Nanobody substitutions against a DUF3572 protein

The target is a DUF3572 domain-containing protein from Hyphomicrobiales.

Target sequence: MNSSEETAIAILGWLANEPELLGRFLALTGTDPSSLRHAAADPGFLAGVVDFLMGHEPTLLAFCAATGTRPEDVVRAHAVLSGPDNPGDF

Starting nanobody, numbered sequentially along the chain: EVQLVESGGGVVQPGGSLRLSCAASGFIFRIGPAYWYRQAAGIERELIASIVSERFIDHVDSVKGRFTISRDNSENTMYLQMNSLRAEDTGLYYCTAVLQLPSGGVVRYRLYWGQGTLVTVSS

Predicted structure:
């Protein structure tokens, strides 16, 4: 349980309460069916969730406001989860 | 202290049914993405069902049509309904979920694991 994983889990939890955004995320990343089956325990899936938020600034800012998370913490989480030690599955 | 606590495991004959429960104890706002895993002896733990939202529910092929994951946030509990049980379904069943918690005027999301409940399908 590190801070980058905690940030990604928070994004997933928040996104799950946003039906249209969750649907868009799954549609954009669902080209790899295995990513849908490895949700909260899958570093590759978590990296994809963070990447989705970073690709749409209004969504990123909405998440940050709801949770008190700073945008730079999201950027840091993405870098850690997608780095050489934790390459994403997509 | 927030915890996930499984119940409902037991011994059942092949073809029987069980309903597993996973209750969040302590003060939470709601259960978010939730999952059931199982582990048979000598095998790695496997994800068998997930409910990310009411629109995004998935079950692995080996249990599809027989098992159903659900959750009820009025009771802070998630479930696994298991029908048409087979000997191969014997194992230790774990729940995990992202729980939404209060945090100083905002919300916090954290992943929790239960300790497991044993299901034995006798044959």
């Amino acid at each position: 349980m590190n801070s980058s994983e905690e940030t990604a889990i928070a994004i997933l939890g928040w996104l799950a309460n946003e039906p249209e955004l969750l649907g868009r995320f799954l549609a954009l990343t669902g080209t790899d069916p295995s990513s849908l089956r490895h949700a909260a325990a899958d570093p590759g899936f978590l990296a994809g969730v963070v990447d989705f938020l970073m690709g749409h600034e209004p969504t990123l800012l909405a998440f940050c406001a709801a949770t008190g998370t700073r945008p730079e913490d999201v950027v840091r989480a993405h870098a850690v989860l997608s780095g050489p030690d934790n390459p994403g599955d997509f | 202290e927030v915890q996930l606590v499984e119940s409902g495991g037991g011994v059942v004959q092949p073809g029987g049914s069980l309903r597993l429960s996973c209750a969040a104890s302590g003060f939470i706002f709601r259960i978010g993405p939730a999952y059931w895993y199982r582990q048979a002896a000598g095998i790695e733990r496997e994800l068998i069902a997930s409910i990310v939202s009411e629109r995004f529910i998935d079950h692995v092929d080996s249990v599809k049509g027989r098992f159903t994951i659900s959750r009820d946030n009025s009771e802070n509990t998630m479930y696994l309904q298991m029908n048409s049980l087979r000997a191969e379904d014997t194992g230790l069943y774990y729940c995990t979920a992202v729980l939404q918690l209060p945090s100083g005027g905002v919300v916090r999301y954290r992943l929790y694991w239960g300790q497991g409940t044993l299901v034995t399908v006798s044959s």

Structures and outcomes alike are computed, not measured: each effect reflects how a predicted interface scores.

Q: What does Val107Tyr in the binder's CDR3 do?

A: Predicted binding is about the same, so the starting design remains the incumbent. Both side chains only graze target Ala66 and Thr67. Binder Gln100 gains a hydrogen bond to target Asn17, without evident benefit.

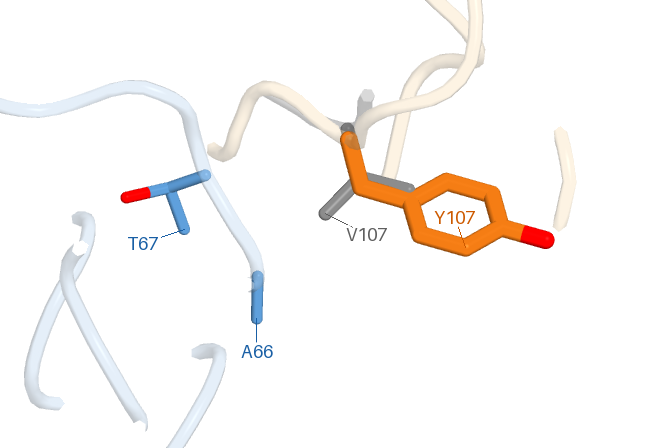
Val107Tyr beside target Ala66 and Thr67, with the old side chain gray, the new one orange and target residues blue. These views use one predicted model apiece and draw its polar contacts as dashes; the description keeps to bonds found in a majority of the models.

Q: How does Ser50Phe in CDR2 fare with Arg110Leu in CDR3?

A: This mutant is predicted to bind far worse. The serine only brushes target Leu36, and the arginine target Ile9, so their contacts explain little. The mutant cannot be placed reliably; the bulky phenyl ring may lack room, but either substitution could be responsible.

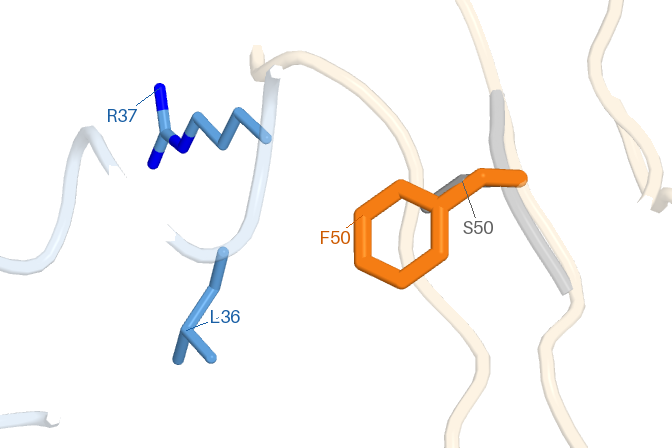
Ser50Phe overlaid on the incumbent's pose, near target Leu36 and Arg37.

Q: What happens with Pro33Asn and Tyr35Met in CDR1?

A: The modelled interaction gets much weaker. In the incumbent, binder Pro33 rests against target Leu12, Gly13 and Ala16, while Tyr35 covers target Ala39 and Ala40. The mutant's placement is uncertain, but these nonpolar patches plausibly prefer rigid rings to a polar amide and a flexible chain.

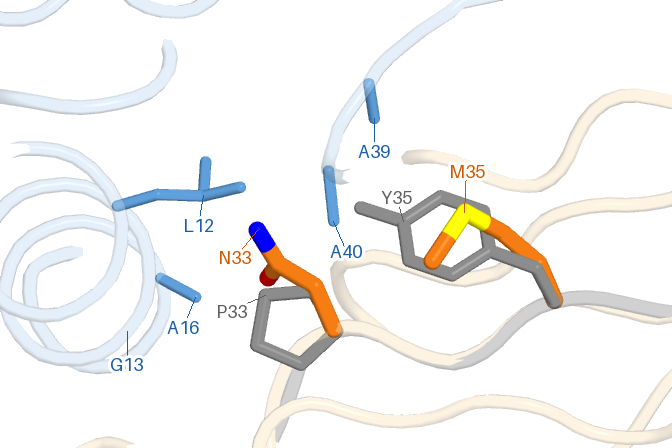
Pro33Asn and Tyr35Met on the incumbent's pose, with target Leu12, Gly13, Ala16, Ala39 and Ala40.

Q: What about Phe56Gly in CDR2 with Val106Pro in CDR3?

A: The pair is expected to hurt greatly. Binder Phe56 lies against target Leu22 and Leu26, and Val106 against target Ala66 and Thr67. No dependable complex emerges for the mutant. Glycine removes a hydrophobic side chain and proline restricts the backbone, and either might upset the fit.

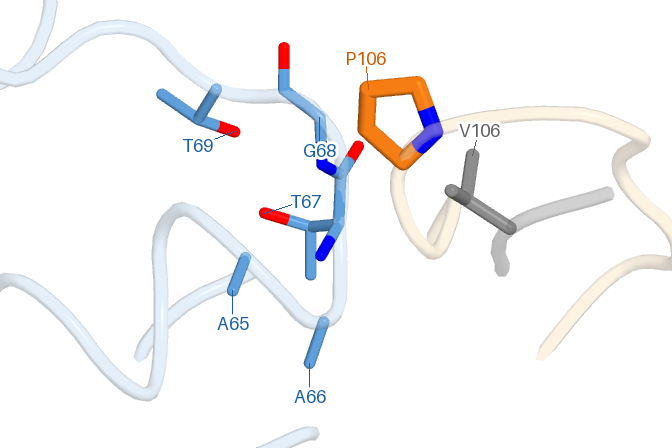
Val106Pro on the incumbent's pose, beside target Ala65 through Thr69.

Q: What is the effect of Tyr35His alone?

A: It is far inferior by the score, with no trustworthy binding geometry. Histidine is still aromatic, but smaller and more polar, which suggests that covering target Ala39 and Ala40 takes tyrosine's larger surface.

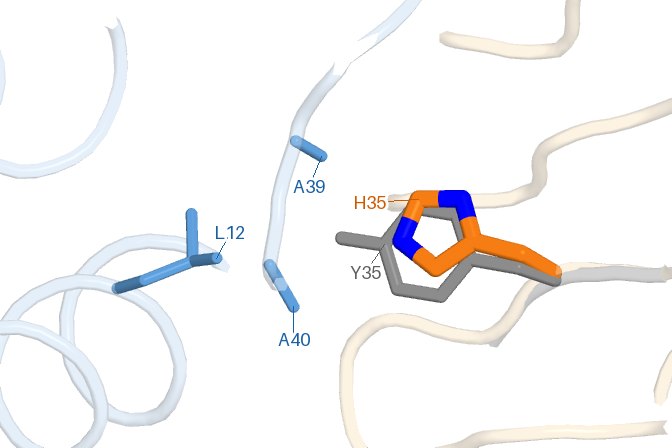
Tyr35His on the incumbent's pose, near target Leu12, Ala39 and Ala40.

Q: How does Val98Ile in CDR3 compare?

A: It is predicted to bind better and becomes the incumbent. Valine meets target Ile9, whereas isoleucine also reaches Leu12 and Gly13, so the extra carbon probably fills space along this helix. Elsewhere, binder Tyr35 and Ser50 gain contact with target Arg37, and Phe56 with target Pro33. Binder Pro33 loses target Leu12, and Leu111 loses target Ile9.

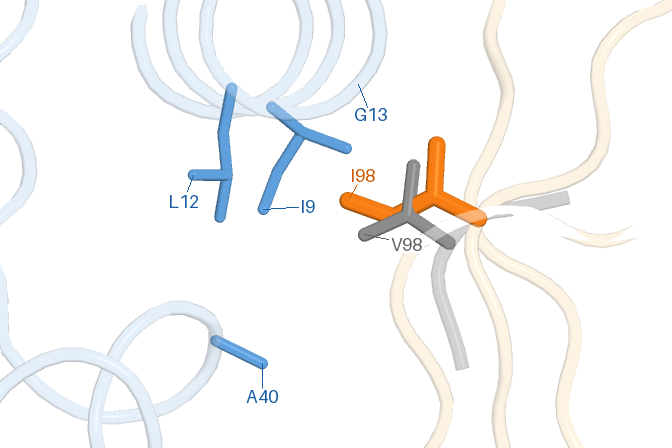
Val98Ile with target Ile9, Leu12, Gly13 and Ala40.

Q: What follows from Asp58Phe in CDR2 plus Gln100Leu in CDR3?

A: The mutant is predicted to bind much more weakly, and its position is unresolved. Binder Asp58 forms a salt bridge with target Arg37 that phenylalanine cannot make. Gln100 only skims target Asn17, so losing the carboxylate is the likelier cause, though it is not isolated.

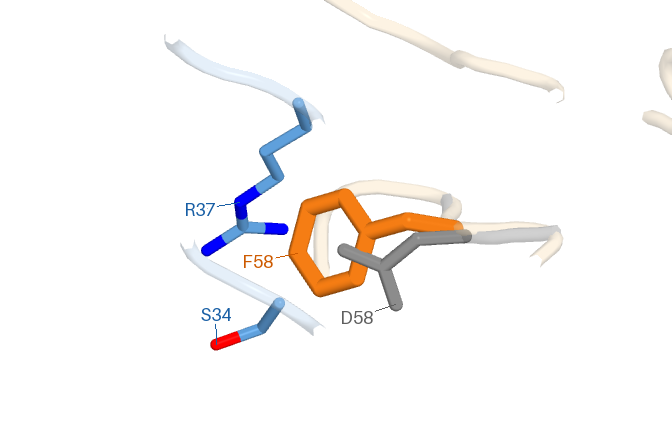
Asp58Phe on the incumbent's pose, near target Ser34 and Arg37.

Q: What does Phe56Val do by itself?

A: Predicted binding is far worse. The ring spans target Leu22, Leu26, Pro33 and Leu36, while the mutant finds no convincing arrangement. With a short valine also at binder position 52, CDR2 may offer this patch too little hydrophobic bulk.

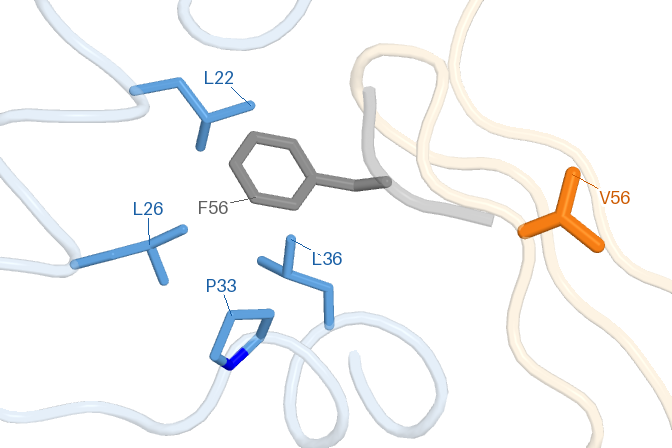
Phe56Val on the incumbent's pose, among target Leu22, Leu26, Pro33 and Leu36.

Q: And Ser53Thr in CDR2?

A: The modelled interaction is essentially unchanged, and serine stays. Threonine's added methyl group turns a glancing touch on target Ala16 into closer packing, apparently too small a gain to matter.

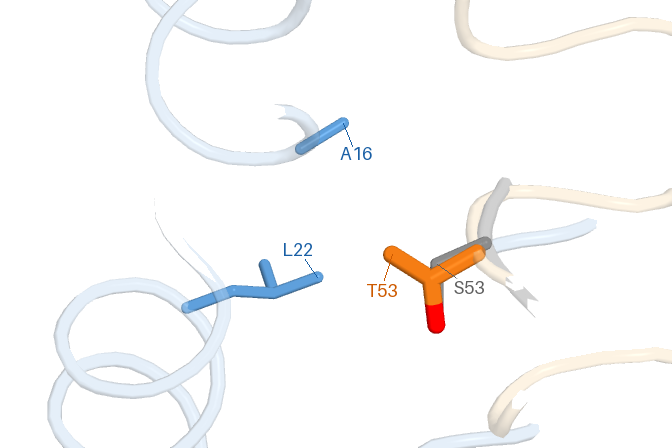
Ser53Thr beside target Ala16 and Leu22.

Q: How do Val52Trp in CDR2 and Val107Ser in CDR3 fare together?

A: The mutant is superior by the score, and both substitutions carry forward. Val52 contacts only target Leu36, whereas tryptophan reaches Leu12, Ala16, Leu22, Leu36 and Ala39 and hydrogen bonds to the Leu36 backbone. Position 107 keeps the incumbent's backbone hydrogen bond with target Ala66. Wider hydrophobic coverage may contribute, but this mutant cannot apportion the credit.

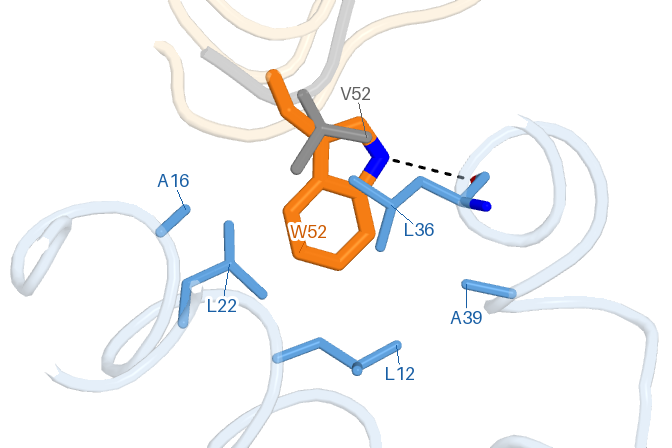
Val52Trp among target Leu12, Ala16, Leu22, Leu36 and Ala39.

Q: What comes of Ile98Val with Leu111Gly, both in CDR3?

A: Together they are expected to hurt badly. In the incumbent, Ile98 touches target Ile9 and Leu12, and Leu111 touches target Met1. The mutant's contacts are uncertain, but trimming both side chains probably strips nonpolar packing from the target's N-terminal region.

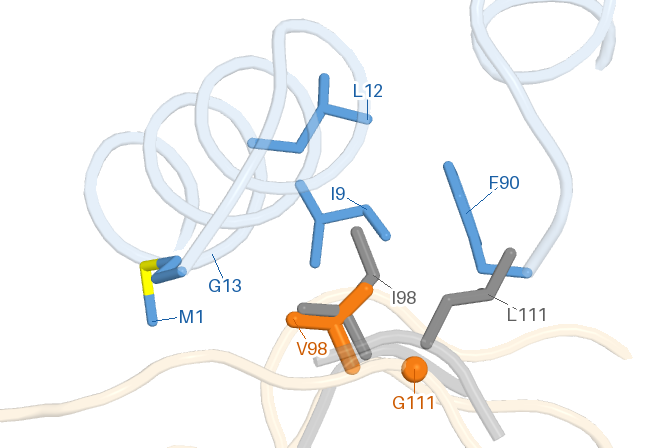
Ile98Val and Leu111Gly with target Met1, Ile9, Leu12, Gly13 and Phe90.

Q: What if Ser107Val is made alone?

A: The modelled interaction gets weaker, so serine stays and evidently contributes in this setting. The backbone hydrogen bond with target Ala66 survives, leaving no local explanation. Binder Arg30 does lose its hydrogen bond and packing with target Asn17, which suggests an indirect effect on how the loops sit.

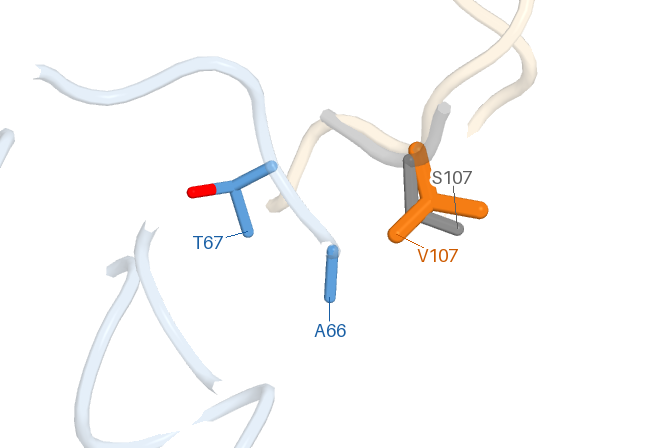
Ser107Val beside target Ala66 and Thr67.

Q: Where does Pro33His in CDR1 with Tyr109Thr in CDR3 rank?

A: It is far inferior by the score and cannot be positioned with confidence. Binder Pro33 sits against target Ala16, and Tyr109 stretches across target Ala10, Gly13, Trp14 and Thr67. Histidine may crowd the first site, while threonine is probably too short to cover the second.

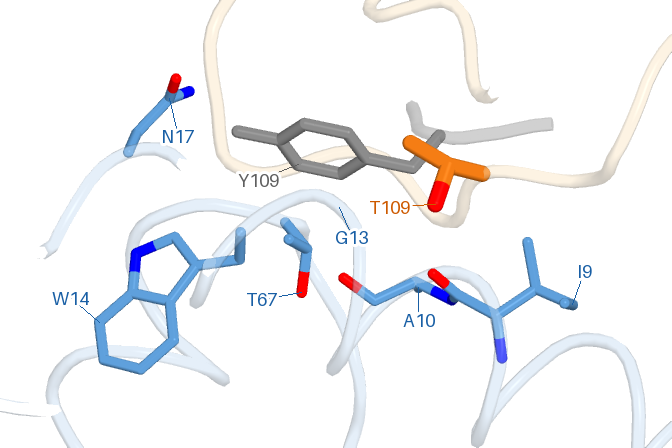
Tyr109Thr on the incumbent's pose, with target Ala10, Gly13, Trp14, Thr67 and neighbors.

Q: What results from combining Trp52Leu and Phe56Val in CDR2?

A: This mutant is predicted to bind more tightly and becomes the incumbent. Leu52 trades tryptophan's broad contacts and hydrogen bond for packing against target Leu22 and His38, and Val56 retains only target Leu26. Binder Tyr35 and Leu111 gain target Ala40, while Tyr35 and Ser50 leave target Arg37.

Since Phe56Val is expected to hurt greatly in the earlier Val52 design, its effect depends on context. Leucine may supply bulk missing there while letting the loop settle differently, though the contacts alone do not explain the gain.

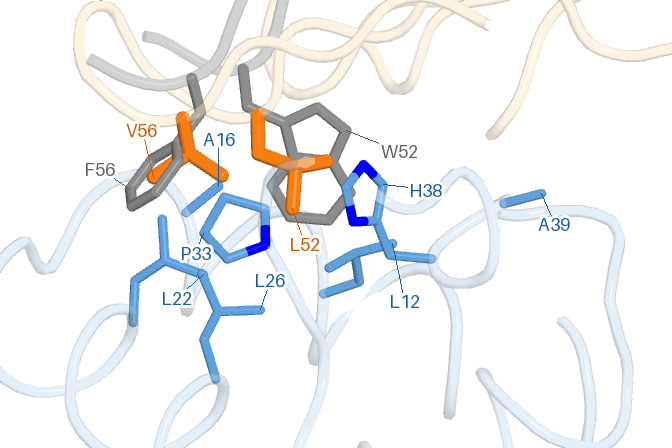
Trp52Leu and Phe56Val with target Leu22, Leu26, His38 and surrounding residues.

Q: What does Asp58Lys in CDR2 do?

A: Predicted binding becomes much weaker, with no reliable pose. In the incumbent, Asp58 now lies against target Pro33 and Ser34 and hydrogen bonds to the Ser35 backbone. Lysine is longer, positive and unable to accept that bond, so a short acceptor seems to suit this target loop.

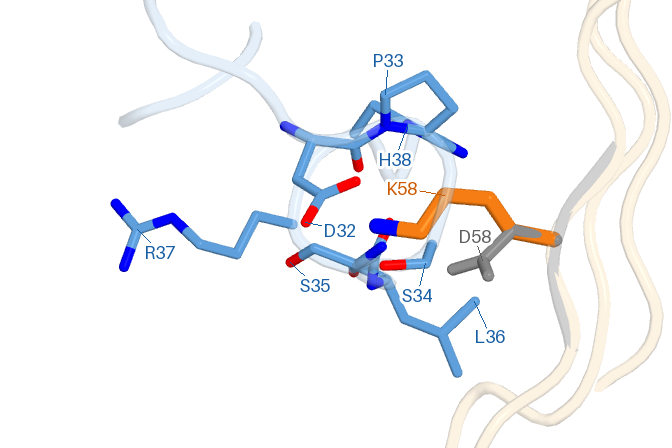
Asp58Lys on the incumbent's pose, beside target Asp32 through His38.

Q: How about Tyr109Lys with Leu111Met in CDR3?

A: The mutant is predicted to bind far worse, and in a different pose. Tyr109's contacts with target Ala10, Gly13, Trp14 and Thr67 give way to a lysine salt bridge with target Asp51 and a backbone hydrogen bond with target Phe90. Position 111 leaves target Met1, Ile9 and Ala40 for Ser82. The new polar contacts apparently cannot replace the hydrophobic fit.

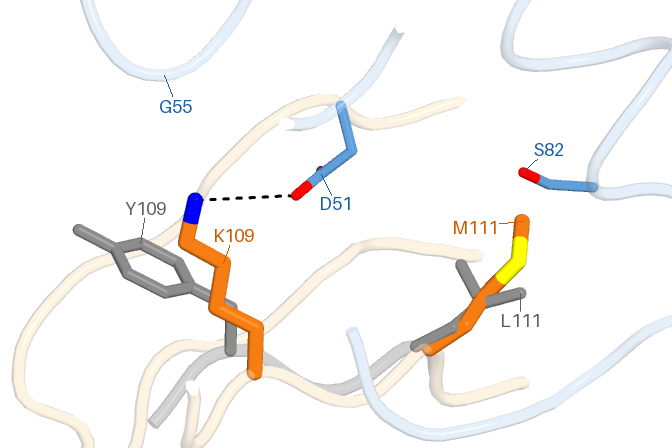
Tyr109Lys and Leu111Met near target Asp51, Gly55 and Ser82, with the incumbent laid onto the mutant's pose.

Q: What is the effect of Tyr109Gly with Arg110Phe in CDR3?

A: The modelled interaction gets far weaker, leaving the pose undetermined. Arg110 hardly reaches target Ile9, whereas glycine deletes the ring covering target Ala10, Gly13, Trp14 and Thr67. That loss is the likelier cause, although Tyr109 is never changed alone.

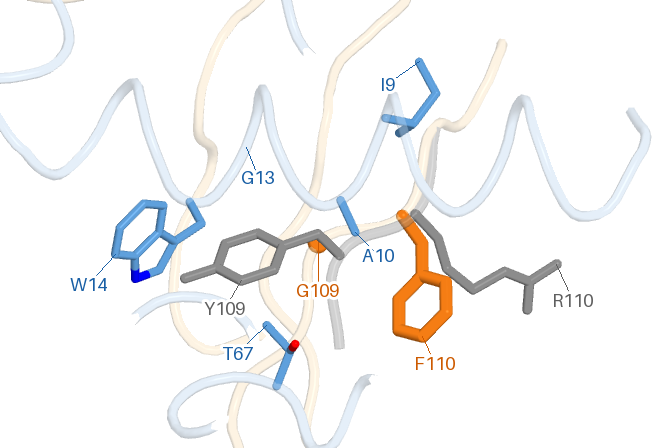
Tyr109Gly and Arg110Phe on the incumbent's pose, with target Ile9, Ala10, Gly13, Trp14 and Thr67.

The best design overall carries Val52Leu, Phe56Val, Val98Ile and Val107Ser, and is predicted to bind far better than the start.

Final sequence: EVQLVESGGGVVQPGGSLRLSCAASGFIFRIGPAYWYRQAAGIERELIASILSERVIDHVDSVKGRFTISRDNSENTMYLQMNSLRAEDTGLYYCTAILQLPSGGVSRYRLYWGQGTLVTVSS

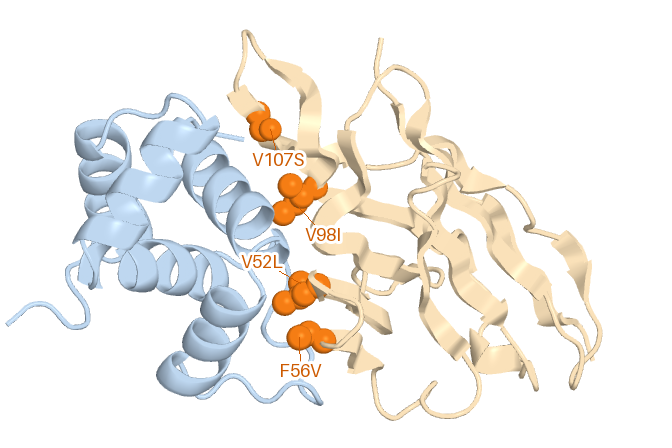
The final complex, with the target pale blue, the binder pale orange and side chains that differ from the start as orange spheres.

The predictions favor a binder that covers the target's nonpolar helical face from Ile9 to Ala16, using proline at 33, isoleucine at 98, tyrosine at 109 and leucine at 111. Alongside, they favor tyrosine at 35 over target Ala39 and Ala40, aspartate at 58 by the target's Ser35 loop, and Val106 with a small serine at 107 beside target Ala66. Binder positions 52 and 56 are best treated as a hydrophobic pair, with leucine and valine preferred against target Leu22 and Leu26.

The predictions argue against histidine at 35, a positive charge at 58, and shrinking 56 while 52 is still valine. On the less direct evidence of paired substitutions, they also discourage replacing binder Pro33 or Tyr109, or stripping hydrophobic bulk from 98 and 111.